# Reading a nanobody interface on an Allobaculum NUDIX hydrolase

The target is a NUDIX hydrolase from Allobaculum, or possibly one domain of it. Enzymes of this family typically cleave nucleoside diphosphates linked to another group.

Target sequence: MDEKTIYQGPIFSLIKTGMLLNGKEVERDVIRHVGGAAVVALKDSQILLVRQHRAGSGEVMIEIPAGMIDPGETPEQTAMRELNEETGYVCDPLEKLCSFYPTPGYDSEKLHVYLGQNARAARNRLDPDENEEIHLFWMDFDKALEMVINGEIDDAKTIIGILLTERKRTKR

Starting binder, a 115-residue nanobody: QVQLQESGGGLVQAGGSLRLSCAVSGITSNLYQIYWYRQAPGKQRELVAIIMSVGATDYADSAKGRFTISRDNTKNTVYLQMDNLKPEDTAVYYCNALFKGKEYWGQGTQVTVSS

The site spans strands carrying the target's R51, V60, I62, F137 and M139, a helix carrying K143, E146, M147 and N150, and a loop carrying E152. At the start, the binder's CDR2 lies across F137, M139 and the helix, CDR1 reaches R51 and E152, and CDR3 runs beside V60 and also meets R51.

Numbering is sequential along each chain and follows no antibody scheme. Every swap is in the binder, and each mutant is built on and compared with the current lead, the best design so far. All structures and binding outcomes here come from a predictive model, not from measurement.

## K102L

The binder's K102, in CDR3, hydrogen-bonds to the backbone of the target's G58. With leucine there, the prediction is essentially unchanged, and the starting design remains the current lead. Leucine only grazes G58, so the lost bond probably contributes little.

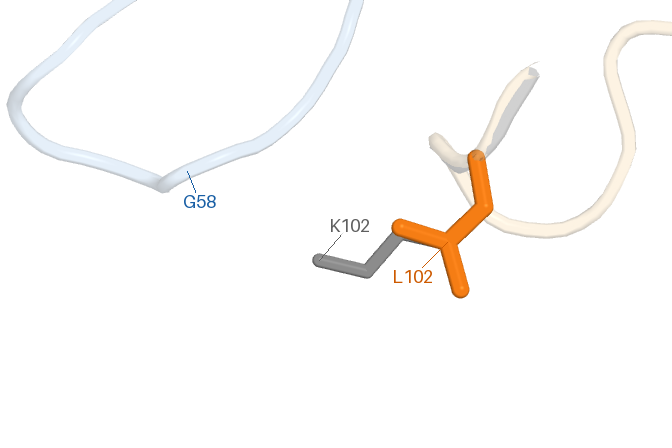
K102L beside the target's G58, with the old side chain gray, the new one orange and target residues blue. In every panel, a dashed line is a polar contact in that particular model; the text follows the consensus of the predictions, so the two can differ.

## A56L

A56, in CDR2, rests against the target's M139 and K143. Leucine brings a large predicted loss and is dropped. The model cannot place this mutant reliably, so there are no new contacts to read. A plausible inference is that a gap suited to a methyl group cannot take a branched side chain.

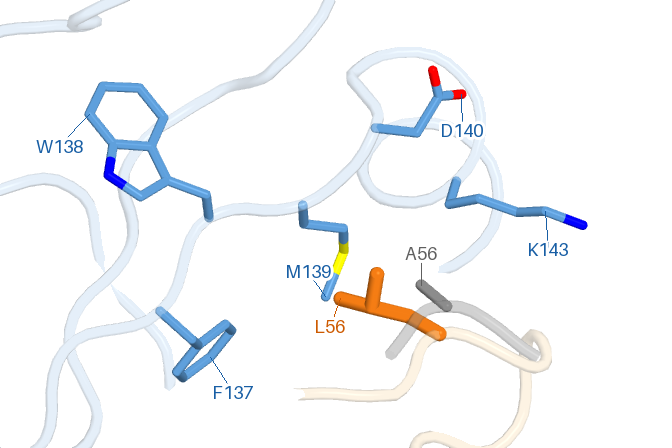
A56L with the target's F137, M139 and K143 and their neighbours.

## Y35R

Y35, in CDR1, lies against the target's R51. The arginine mutant comes out far behind in the prediction and is set aside. No trustworthy binding arrangement emerges, but placing one positive charge next to another is a likely cause.

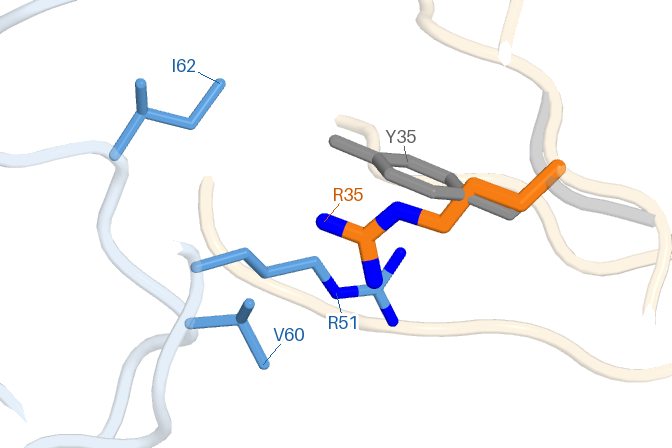
Y35R laid onto the earlier design's pose, with the target's R51, V60 and I62.

## D58Y

The binder's D58, in CDR2, touches the target's F137 and hydrogen-bonds to the backbone of W138. Tyrosine gives a predicted gain, and this mutant becomes the current lead. The hydrogen bond goes, while the new ring lies against both F137 and W138. An aromatic face probably suits this nonpolar patch better than a carboxylate, which is costly to strip of water.

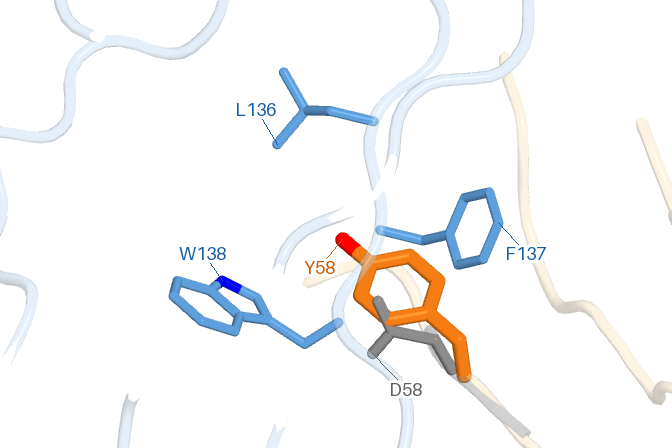
D58Y with the target's L136, F137 and W138.

## Y35Q

Glutamine now replaces the CDR1 tyrosine that leans on the target's R51. The mutant underperforms in silico and is not kept.

Q35 hydrogen-bonds to R51, but the whole binder shifts. Its Q33 leaves the target's M147 and E152 for R51, and its Y37 loses a hydrogen bond to the target's H135, which L47 and I50 now touch. The new bonds apparently fail to repay the loss of the ring and the rearrangement.

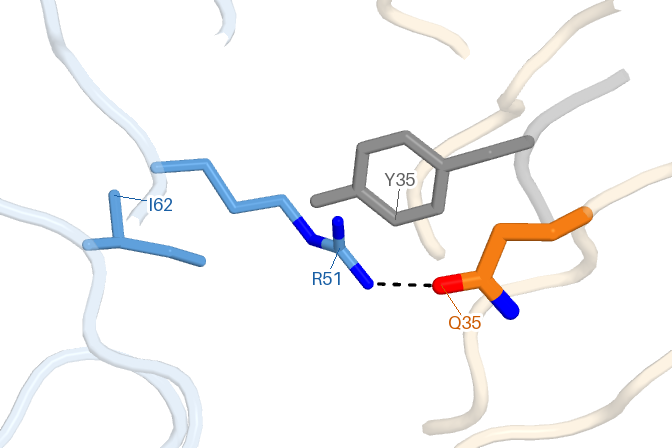
Y35Q with the target's R51 and I62.

## M52F

M52, in CDR2, sits on a hydrophobic patch formed by the target's F137, M139 and M147. Phenylalanine comes out ahead in the prediction, so the current lead now carries M52F+D58Y.

F52 touches the same partners. Elsewhere, the binder's Y37 gains a hydrogen bond to R51, and Q33 loses touch with M147. The ring probably fills the patch more fully than methionine, with less flexibility to give up on binding.

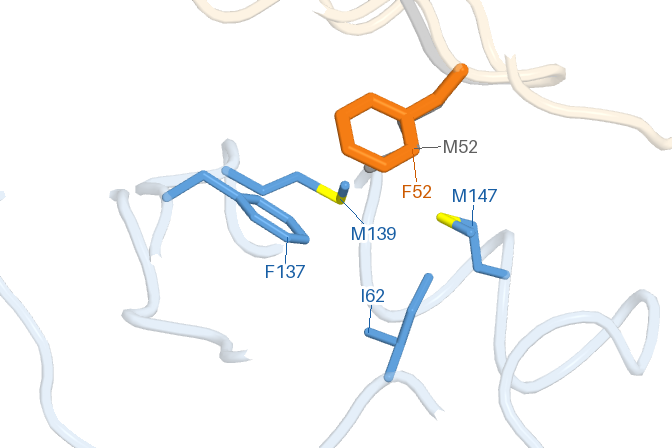
M52F among the target's I62, F137, M139 and M147.

## L31Y

L31, in CDR1, lies against the target's E152. Tyrosine produces a predicted loss, and leucine stays. Y31 reaches N150 as well as E152, and the binder's Y35 gains a hydrogen bond to R51. These added contacts do not explain the result, though a ring may fit this spot less comfortably.

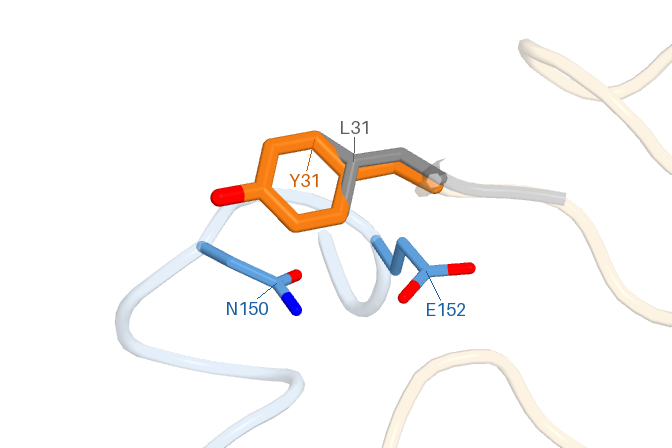
L31Y with the target's N150 and E152.

## L31N+A56L

This mutant puts asparagine in place of the leucine beside the target's E152, and leucine in place of the alanine against M139 and K143. It underperforms badly in silico and is discarded. Its placement on the target is too uncertain to interpret. A56L caused a large loss by itself, so asparagine at 31 cannot be judged separately.

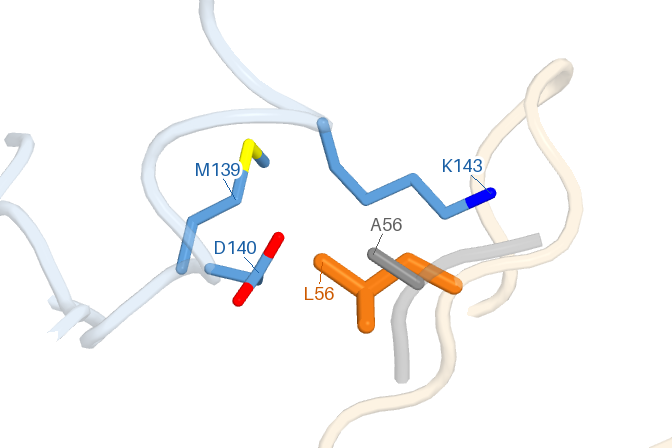
The A56L swap of L31N+A56L, with the target's M139, D140 and K143.

## L31R+A56L

Here arginine replaces L31 next to the target's E152, again with leucine replacing A56 by M139 and K143. The predicted loss is large, and the current lead stands. Arginine could in principle pair with E152, but the model offers no dependable complex to inspect. The shared A56L swap is the simplest suspect.

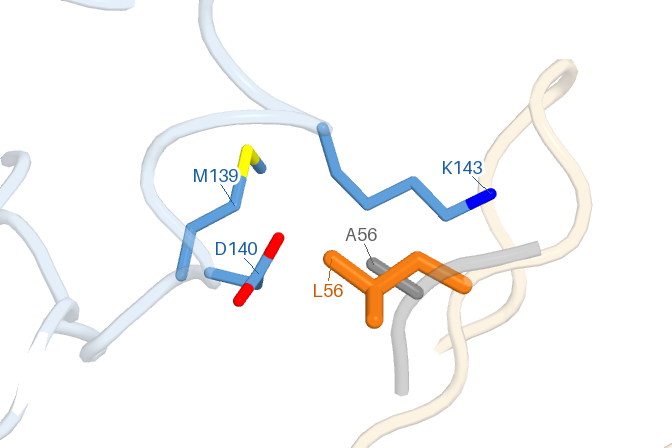
The A56L swap of L31R+A56L, with the target's M139, D140 and K143.

## G101S

G101, in CDR3, forms a backbone-to-backbone hydrogen bond with the target's V60. Serine comes out behind in the prediction, so glycine is retained.

S101 keeps that bond, touches the target's E59 and hydrogen-bonds to D154. The binder's Q33 and L98 pick up M147 and I62, respectively, while Y37 loses its bond to R51 and A56 leaves M139. Glycine may allow a backbone shape that serine strains, with effects spreading across the interface.

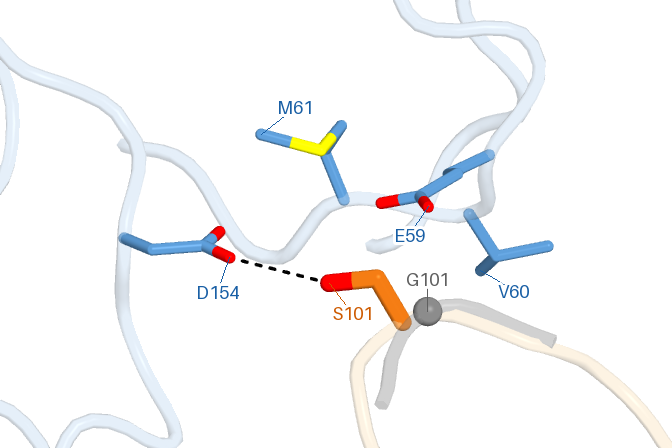
G101S with the target's E59, V60, M61 and D154.

## L31V+S53T

Both old residues meet the target's E152: L31 rests against it, and S53, in CDR2, hydrogen-bonds to it. The double mutant falls far behind in the prediction and is not carried forward.

V31 and T53 preserve those interactions, and Y35 gains a hydrogen bond to R51, so the contacts leave the loss unexplained. Both new side chains branch close to the backbone and might crowd their loops, but neither can be blamed alone.

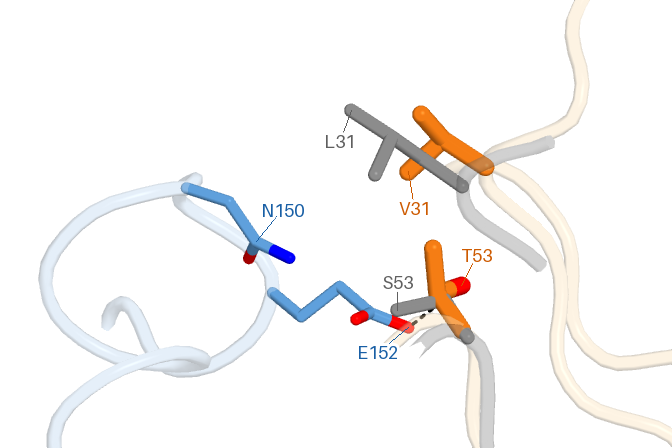
L31V+S53T with the target's N150 and E152.

## Y35D+I50V

Y35 lies against the target's R51, while I50, in CDR2, touches F137. This pair outperforms the current lead in silico and takes its place, keeping M52F and D58Y.

D35 forms a salt bridge with R51, and the smaller V50 still touches F137. The binder's Q33 gains a hydrogen bond to R51 and L47 reaches F137, while N96 loses its hydrogen bond to R51 and E103 its salt bridge. Charge pairing would fit the series at position 35, where positive arginine loses heavily and neutral glutamine loses less. Still, neither swap appears alone, so the gain belongs to the pair.

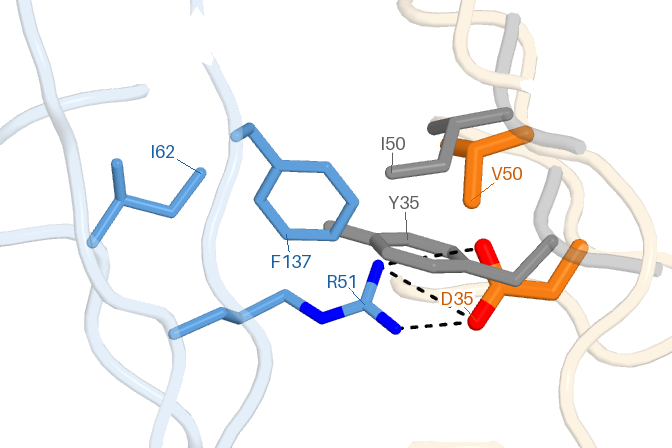
Y35D+I50V with the target's R51, I62 and F137.

## K102Y

In the current lead, K102 still hydrogen-bonds to the backbone of the target's G58. Tyrosine leaves the prediction about level, and lysine is kept. Y102 gives up that bond and rests against E59. Together with K102L, this suggests a tolerant position where side-chain identity matters little.

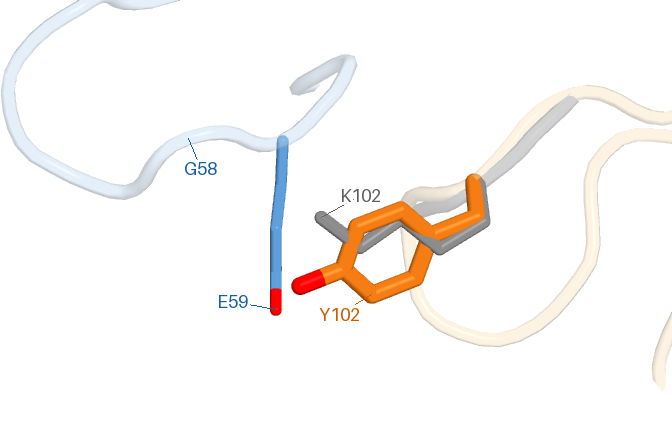
K102Y with the target's G58 and E59.

## Q33H+Y58F

Q33, in CDR1, hydrogen-bonds to the target's R51, and Y58, in CDR2, now contacts F137. Changing both results in a predicted loss, so neither swap is adopted.

H33 keeps the bond to R51, and F58 touches F137, W138 and M139. Nothing in these contacts accounts for the decline. The stiffer histidine, the missing tyrosine hydroxyl or both could be responsible.

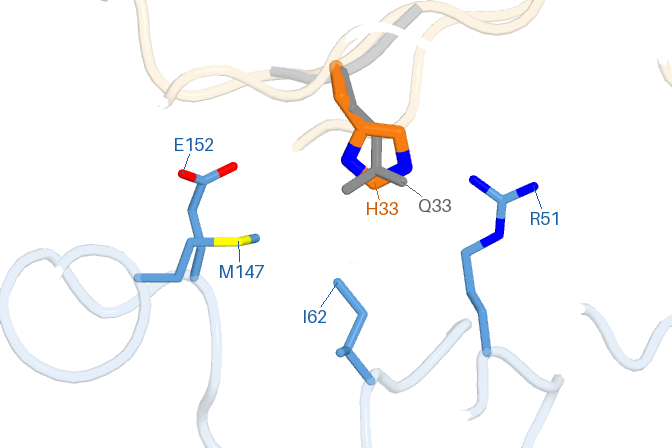
The Q33H swap of Q33H+Y58F, with the target's R51, I62, M147 and E152.

## L31H

L31 now lies against both N150 and E152 of the target. The histidine mutant underperforms in silico, leaving the current lead in place. H31 has the same partners, so any explanation is tentative. As with tyrosine, a flat, partly polar ring may fit less well than leucine.

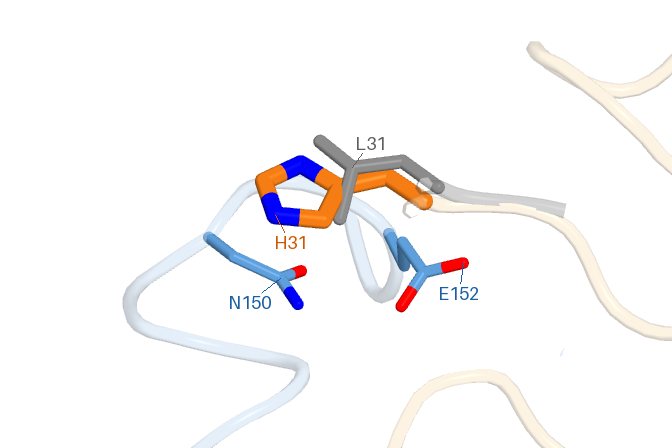
L31H with the target's N150 and E152.

## The resulting design

The best design overall is Y35D+I50V+M52F+D58Y. It comes out far ahead of the starting nanobody in the prediction, and its interface is modelled with confidence.

Final sequence: QVQLQESGGGLVQAGGSLRLSCAVSGITSNLYQIDWYRQAPGKQRELVAVIFSVGATYYADSAKGRFTISRDNTKNTVYLQMDNLKPEDTAVYYCNALFKGKEYWGQGTQVTVSS

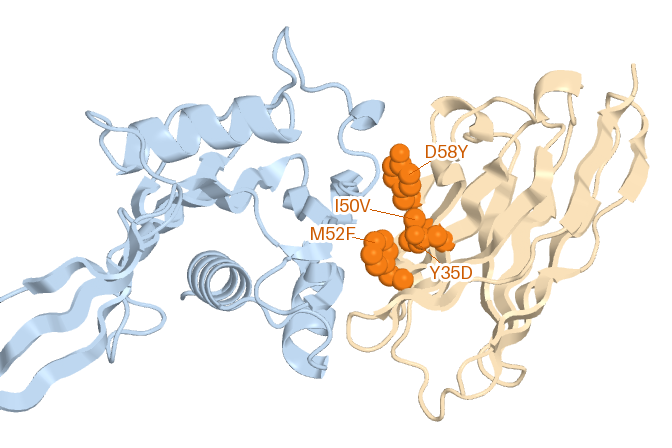
The whole final complex, with the target pale blue, the binder pale orange and side chains that differ from the start shown as orange spheres.

## What this target wants from a binder

The predictions favor nonpolar coverage of the target's F137, M139 and M147. On the binder, that means phenylalanine at 52 and tyrosine at 58, supported by L47 and V50 against F137 and by V54 against the helix. Position 56 is best kept as alanine, since every mutant with leucine there suffers a large predicted loss.

Opposite the target's R51, the predictions favor aspartate at 35, tested only alongside valine at 50, with Q33 supplying a hydrogen bond. Arginine and glutamine at 35 are both worth avoiding.

At the target's E152, the favored arrangement is leucine at 31 with serine at 53 as a hydrogen-bond partner. Tyrosine or histidine at 31 lowers predicted binding, and the valine and threonine pair lowers it sharply. Along the target's V60, the predictions prefer glycine to serine at 101, while position 102 accepts lysine, leucine or tyrosine. Extra contacts alone are a poor guide on this surface, as several mutants add them and still come out behind in the prediction.